Client: This site on ribosomal RNA large subunit methyltransferase H from Mycoplasmopsis agalactiae mixes oily side chains with charged groups and polar loops. How does a minibinder cover the oily surface while giving the polar groups suitable partners?

The target sequence is: MTKIKIVAVGSLSPKFKSLDEEYAKQVGHFCSLSLSELKEFSEEKNIEVKKEKETKLILDALMPNSKVILLSLKGKQIDSIAFSKLIEMNTNQSFTFIIGGSDGVCEEHFESAQKLSFSQMTFPHQLFRIMLIEQIYRAFMILNNSKYHK

The starting binder, of 94 residues, is: GPGETEEEGSVRLIKKVVRIMPLFKDNGKNPQVVAAHEKVKTVVEKAEADPSITYKQTRAALLKAVDEQIAKAEEKGNTKAVEILKQAKALLNQ

Computed backbone of the complex, before any changes:
Amino acid sequence: MTKIKIVAVGSLSPKFKSLDEEYAKQVGHFCSLSLSELKEFSEEKNIEVKKEKETKLILDALMPNSKVILLSLKGKQIDSIAFSKLIEMNTNQSFTFIIGGSDGVCEEHFESAQKLSFSQMTFPHQLFRIMLIEQIYRAFMILNNSKYHK
Amino acid sequence: GPGETEEEGSVRLIKKVVRIMPLFKDNGKNPQVVAAHEKVKTVVEKAEADPSITYKQTRAALLKAVDEQIAKAEEKGNTKAVEILKQAKALLNQ
């Protein structure tokens, strides 16, 4: 069974959390899904120090021996079909998806990670959390030839 | 809709927004699409930050933002942006 961990900096308000749980239940039909929700150091005025503190938490939360995928504006832009193939083609069947905080991560610590982007444009943070889990759900539905992707 | 709780309406609206934002990302070099994206982003960020904003208020603000950018895109003859923004409007109205 495929194992997926989402490591995300920041939290969700109740309405976003409710939707996240709905998608998590649906994704759970296809894989073992877990979430680590990490502190965002919003009080830290030095952006580089904030990124370093958050990156340290992320590194400690990675699932061992997983394919690490960093969601970054600098990543390769990928569509839902290609994303579904990425999930299918990895025989390791373990993934850690990373959503950094509002200022991003210290990317030098992720040189061995695959870096992906949904867009060159930025999204509201909580919405982006939902977009990721929906894309994961969509990937499994594509792999099962579902009409959901239409 | 009628009889729908705030939570139910919010969940339904967020699902629509999740489908709309990729339309903007795929057209991120078109000025009127970028403008619509920024307005939609601002509306969603306000709703993320303020629990007193209802889903009906958020939906109304999203429709207003999209309609304003459709009108501006039509005025400028930006037919690609009009097409994309009308798709976004259609999703909001589902």

Consultant: It approaches with its first two helices, and we can weigh each variant against the current lead, meaning the best design so far. All structures and effects here are computed, with outcomes drawn from comparing modelled interfaces, and none is measured.

Client: What does aspartate in place of Val18 do, on the binder's first helix?

Consultant: Computed binding drops sharply. Val18 rests against the target's Ile130 and Glu134, whereas the variant has no reliable predicted placement. Aspartate probably suffers from bringing a negative charge beside both a hydrocarbon side chain and another acid.

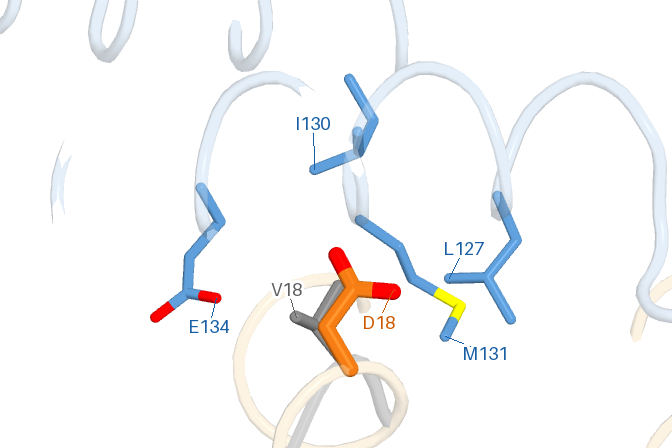
Aspartate in place of Val18 is overlaid on the earlier pose, with the old side chain gray, the new one orange, and target residues including Ile130 and Glu134 blue. Here and below, any dashes link polar atoms that lie close in one sampled model; the text follows the consensus of the predictions, so the two can differ.

Client: And serine in place of Val18?

Consultant: That variant is also far less likely to bind, by the model, and again finds no convincing position. Serine is uncharged, so repulsion cannot explain both results. The likelier shared cause is the loss of valine's nonpolar contact with the target's Ile130.

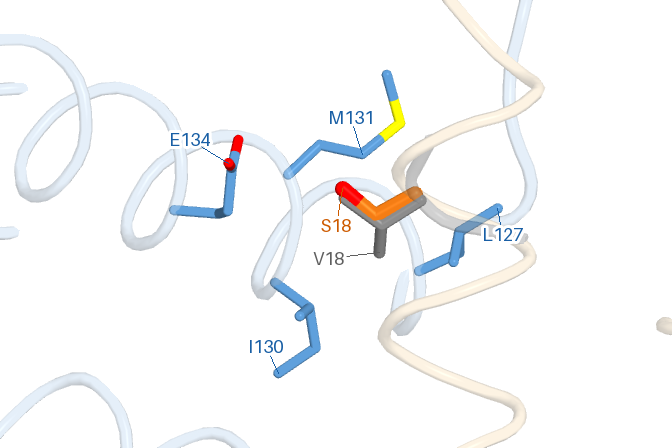
Serine in place of Val18 is overlaid on the earlier pose, beside target Leu127, Ile130, Met131 and Glu134.

Client: On the second helix, how does glutamine in place of Lys41 fare?

Consultant: It is predicted to be neutral. Lysine hydrogen-bonds to the target's Thr122 and touches its Pro124; glutamine bonds to the Thr122 backbone and touches target Met121. The binder shifts, trading some contacts for others, and the starting design remains the current lead.

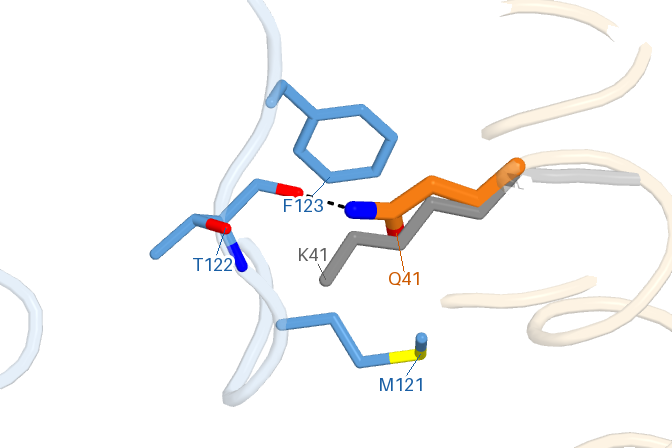
Glutamine in place of Lys41 appears near target Met121, Thr122 and Phe123, with the old binder laid onto the new pose.

Client: What about histidine in place of Arg19, on the first helix?

Consultant: This substitution is expected to help. Arginine has no lasting contact with the target, while histidine lies against the target's Tyr148. A compact ring may settle beside that tyrosine more readily than a long, flexible chain. His19 is carried forward in the current lead.

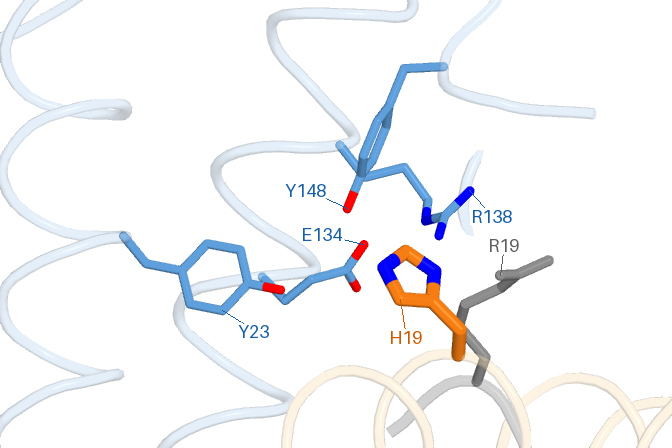
Histidine in place of Arg19 is shown with target Tyr23, Glu134, Arg138 and Tyr148.

Client: Suppose the second helix has arginine in place of Glu48.

Consultant: That is predicted to be strongly deleterious. Glutamate touches the target's Phe16 and Pro124 and hydrogen-bonds to the backbone of its Gln126 and Leu127. With arginine, no dependable arrangement emerges. The larger, positive side chain may fit poorly where the target offers backbone hydrogen-bond donors.

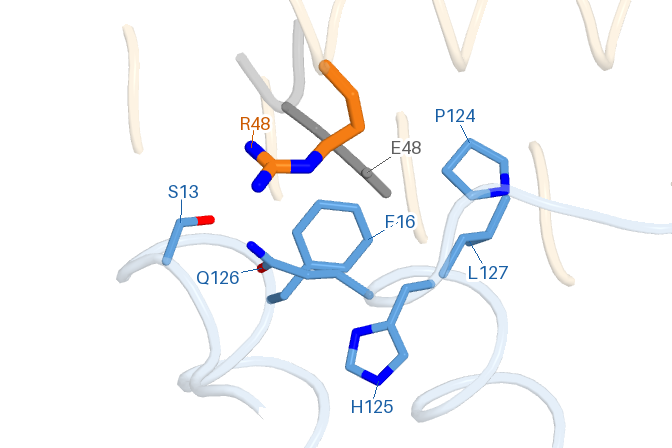
Arginine in place of Glu48 is shown near target Phe16, Pro124, Gln126 and Leu127.

Client: What follows from isoleucine in place of Pro22, on the first helix?

Consultant: Computed binding goes up. Proline has no consistent partner, but isoleucine reaches the target's Met131, Gln135 and Arg138. Binder Val18 adds contacts with target Leu127 and Met131, and binder His19 bonds to target Tyr23, although some contacts elsewhere disappear. Isoleucine plausibly fills space better, and removing proline may also steady the helix. Ile22 joins His19 in the current lead.

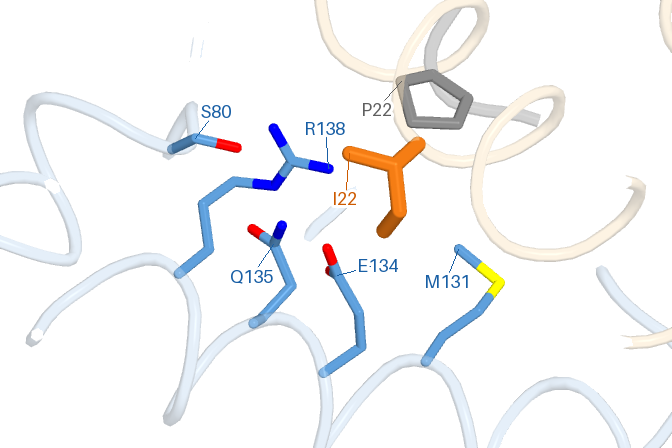
Isoleucine in place of Pro22 is shown with target Met131, Gln135 and Arg138.

Client: Further along that helix, what about serine in place of Asp26?

Consultant: It is expected to hurt. In the current lead, aspartate hydrogen-bonds to both the backbone and the side chain of the target's Ser80. Serine keeps no regular contact, probably because it is too short, and binder His19 also loses contacts with both target tyrosines. Asp26 stays.

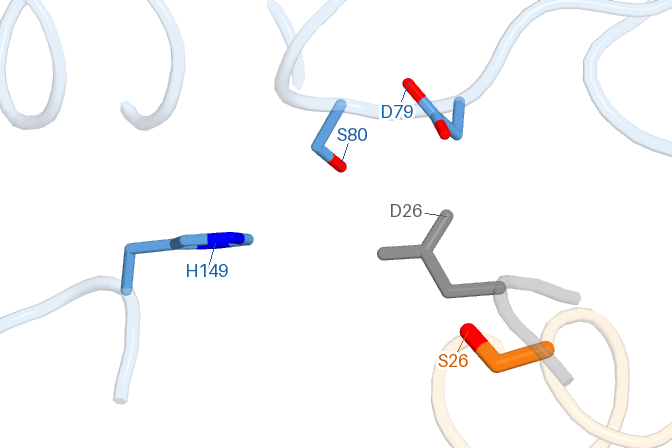
Serine in place of Asp26 is shown with target Asp79, Ser80 and His149.

Client: And next door, methionine in place of Lys25?

Consultant: Computed binding is about unchanged. Lysine hydrogen-bonds to the target's Ser80 and Gln135 and leans on its Phe118. Methionine gives up those bonds but lies against target Phe118, Ser119 and Phe123. The added packing seems to offset the lost polar contacts, and the current lead keeps lysine.

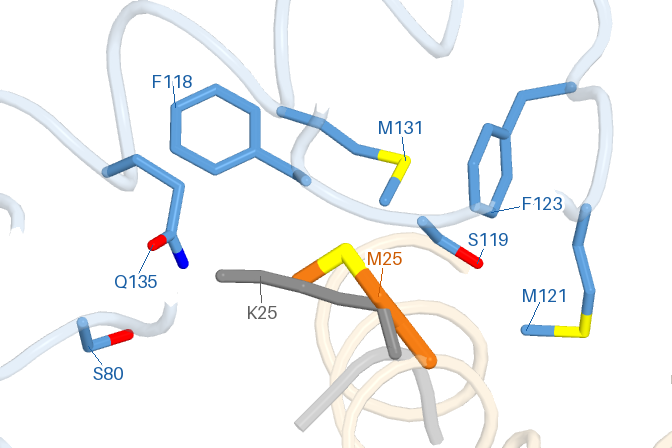
Methionine in place of Lys25 is shown among target Ser80, Phe118, Ser119, Phe123 and Gln135.

Client: How does valine in place of Ile14 compare, earlier in the first helix?

Consultant: The variant is about as likely to bind, by the model. Both side chains touch the target's Lys15, Phe16 and Leu19, though binder Val11 loses its contact with that leucine. A slightly smaller branched hydrocarbon apparently does the same job. Ile14 is retained.

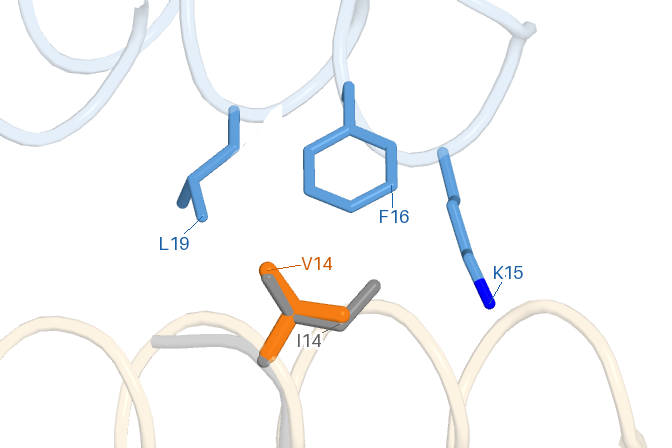
Valine in place of Ile14 is shown with target Lys15, Phe16 and Leu19.

Client: What happens with aspartate in place of Val11 and glutamate in place of His37, one on each helix?

Consultant: Together they are expected to hurt badly. Valine covers the target's Lys15 and Leu19, while aspartate only grazes the lysine. Glutamate keeps histidine's contacts with target Met121 and Phe123, but exchanges a bond to the target's Thr122 backbone for one to its Ser119. Either the lost nonpolar cover or the altered bonding could matter; the pair cannot tell us which.

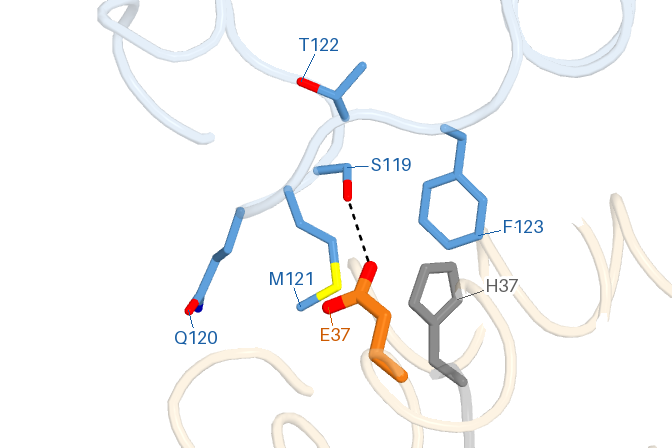
Glutamate in place of His37 is shown with target Ser119, Met121, Thr122 and Phe123.

Client: And arginine in place of Val11, combined with aspartate in place of Glu48?

Consultant: Computed binding falls steeply. In the current lead, Val11 meets the target's Lys15 and Leu19, and Glu48 meets its Phe16; the variant cannot be placed with any assurance. Arginine might repel the lysine, and aspartate might fall short of the phenylalanine, but neither effect is isolated.

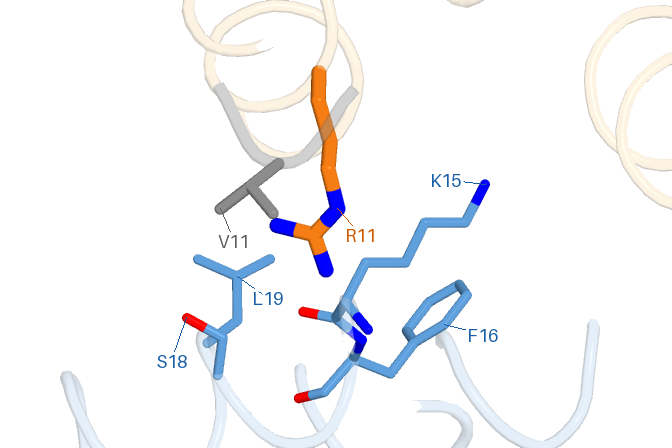
Arginine in place of Val11 is overlaid on the earlier pose, near target Lys15, Phe16, Ser18 and Leu19.

Client: What does tryptophan in place of Met21 do on the first helix?

Consultant: It makes the design less likely to bind, by the model. Methionine nestles among the target's Phe123, Leu127 and Met131. Tryptophan adds target Phe118 and Ser119 but loses Leu127, as does binder Val18. The rigid rings may disturb a fit that flexible methionine allows, so Met21 stays.

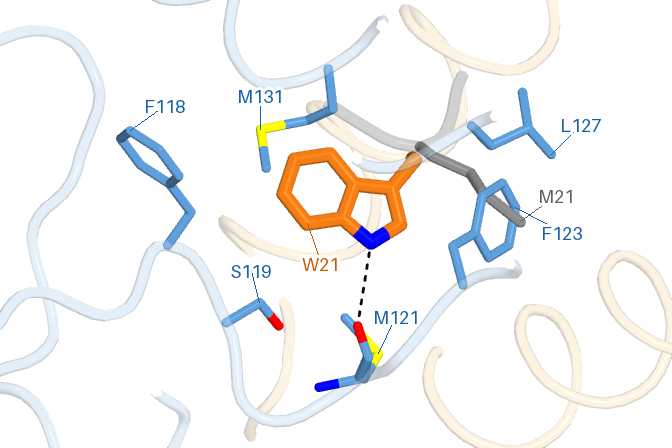
Tryptophan in place of Met21 is shown among target Phe118, Phe123, Leu127 and Met131.

Client: How about methionine in place of Glu48, along with lysine in place of Gln87 on the fourth helix?

Consultant: The pair is predicted to be beneficial. In the current lead, Glu48 touches only the target's Phe16, without its earlier backbone bonds, whereas methionine reaches both Phe16 and Pro124. Binder position 87 goes from no stable contact to just brushing target Lys150. Better nonpolar packing at position 48 is a reasonable guess, but the credit cannot be divided. Both substitutions enter the current lead.

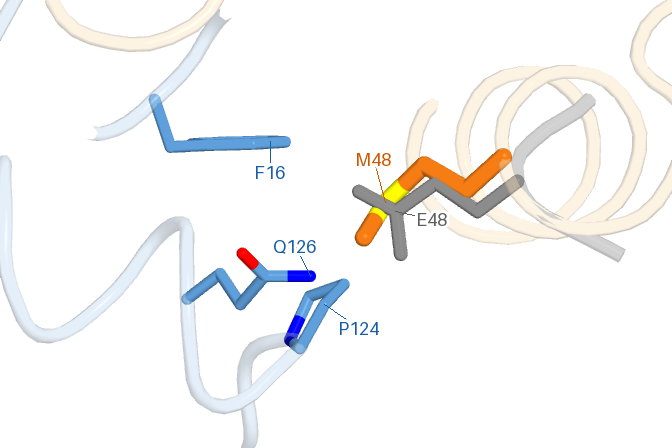
Methionine in place of Glu48 is shown with target Phe16, Pro124 and Gln126.

Client: Back on the first helix, what about leucine in place of Asp26?

Consultant: That variant is much less likely to bind, by the model. Aspartate sits against the target's Asp79 and hydrogen-bonds to its Ser80, while leucine makes no sustained contact. Taken with the serine result, this suggests that the target loop needs a hydrogen-bond acceptor with enough reach.

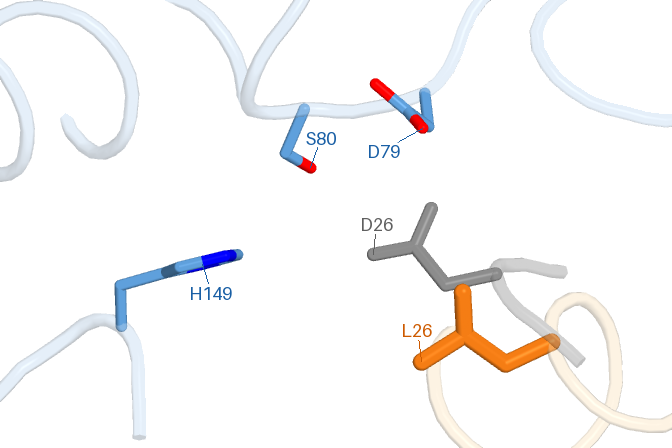
Leucine in place of Asp26 is shown with target Asp79, Ser80 and His149.

Client: And tyrosine in place of Lys25?

Consultant: The prediction is strongly deleterious. Lysine touches the target's Phe118 and bonds to its Gln135. Tyrosine loses that bond but keeps Phe118, adds target Ser119, and bonds to the backbone of target Ile78 and Asp79, while binder Asp26 parts from Asp79. These contacts do not explain so large a drop.

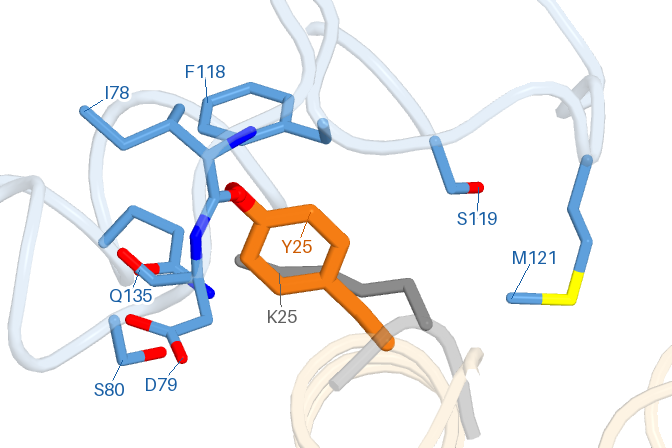
Tyrosine in place of Lys25 is shown with target Ile78, Asp79, Phe118, Ser119 and Gln135.

Client: What is the effect of aspartate in place of Lys41, on the second helix?

Consultant: Computed binding goes down. Lysine bonds to the target's Thr122 and rests on its Pro124, but aspartate merely skims that loop, and binder Val34 loses touch with target Met121. Since glutamine is predicted to be neutral here in the starting design, a positive charge seems dispensable; aspartate's shortness or negative charge is the likelier problem.

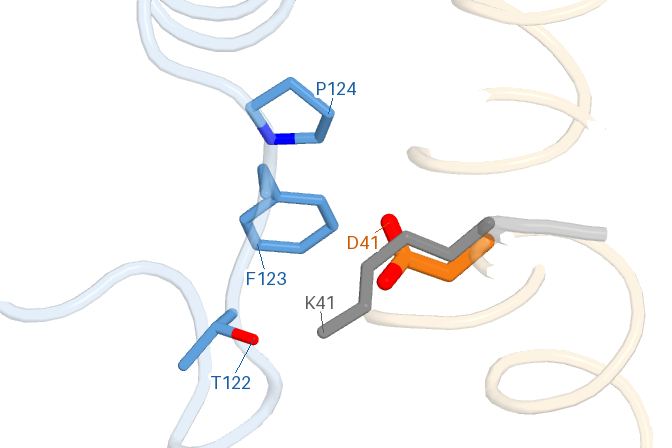
Aspartate in place of Lys41 is shown with target Thr122, Phe123 and Pro124.

Client: Which design ranks highest overall?

Consultant: The one carrying His19, Ile22, Met48 and Lys87. It is far more likely to bind than the start, by the model, and its interface is predicted with confidence.

Its sequence is: GPGETEEEGSVRLIKKVVHIMILFKDNGKNPQVVAAHEKVKTVVEKAMADPSITYKQTRAALLKAVDEQIAKAEEKGNTKAVEILKKAKALLNQ

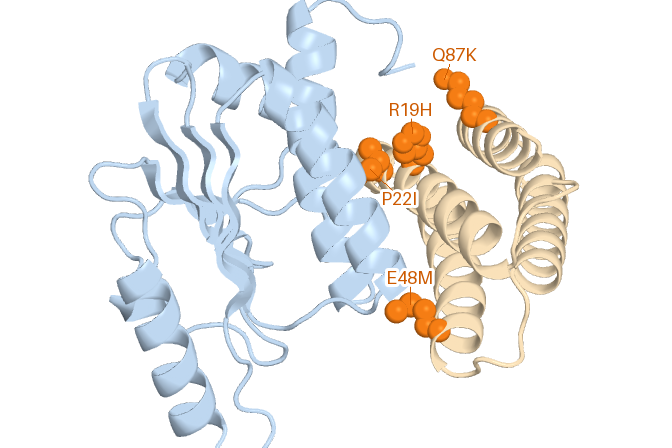
The whole final complex shows the target in pale blue and the binder in pale orange, with side chains that differ from the start as orange spheres.

Client: So what does this target want from a binder?

Consultant: The predictions favor a stripe of moderately sized nonpolar side chains along the first helix. Binder Val11 and isoleucine or valine at position 14 cover the area around target Leu19, while binder Val18, Met21 and Ile22 gather around target Met131. On the second helix, Met48 suits the target's Phe16 and Pro124, though its predicted benefit is seen only alongside binder Lys87.

Around that stripe, they favor polar groups that reach their partners: binder His19 for target Tyr23 and Tyr148, binder Lys15 for target Glu22, and binder Asp26 for target Ser80. The binder's His37 and lysine or glutamine at position 41 engage target Thr122, and binder position 25 accepts flexible lysine or methionine.

They disfavor small polar residues at binder position 18, bulky aromatics at 21 and 25, serine or leucine at 26, aspartate at 41 and arginine at 48. Charge at position 11 also calls for caution, although that evidence comes only from paired substitutions.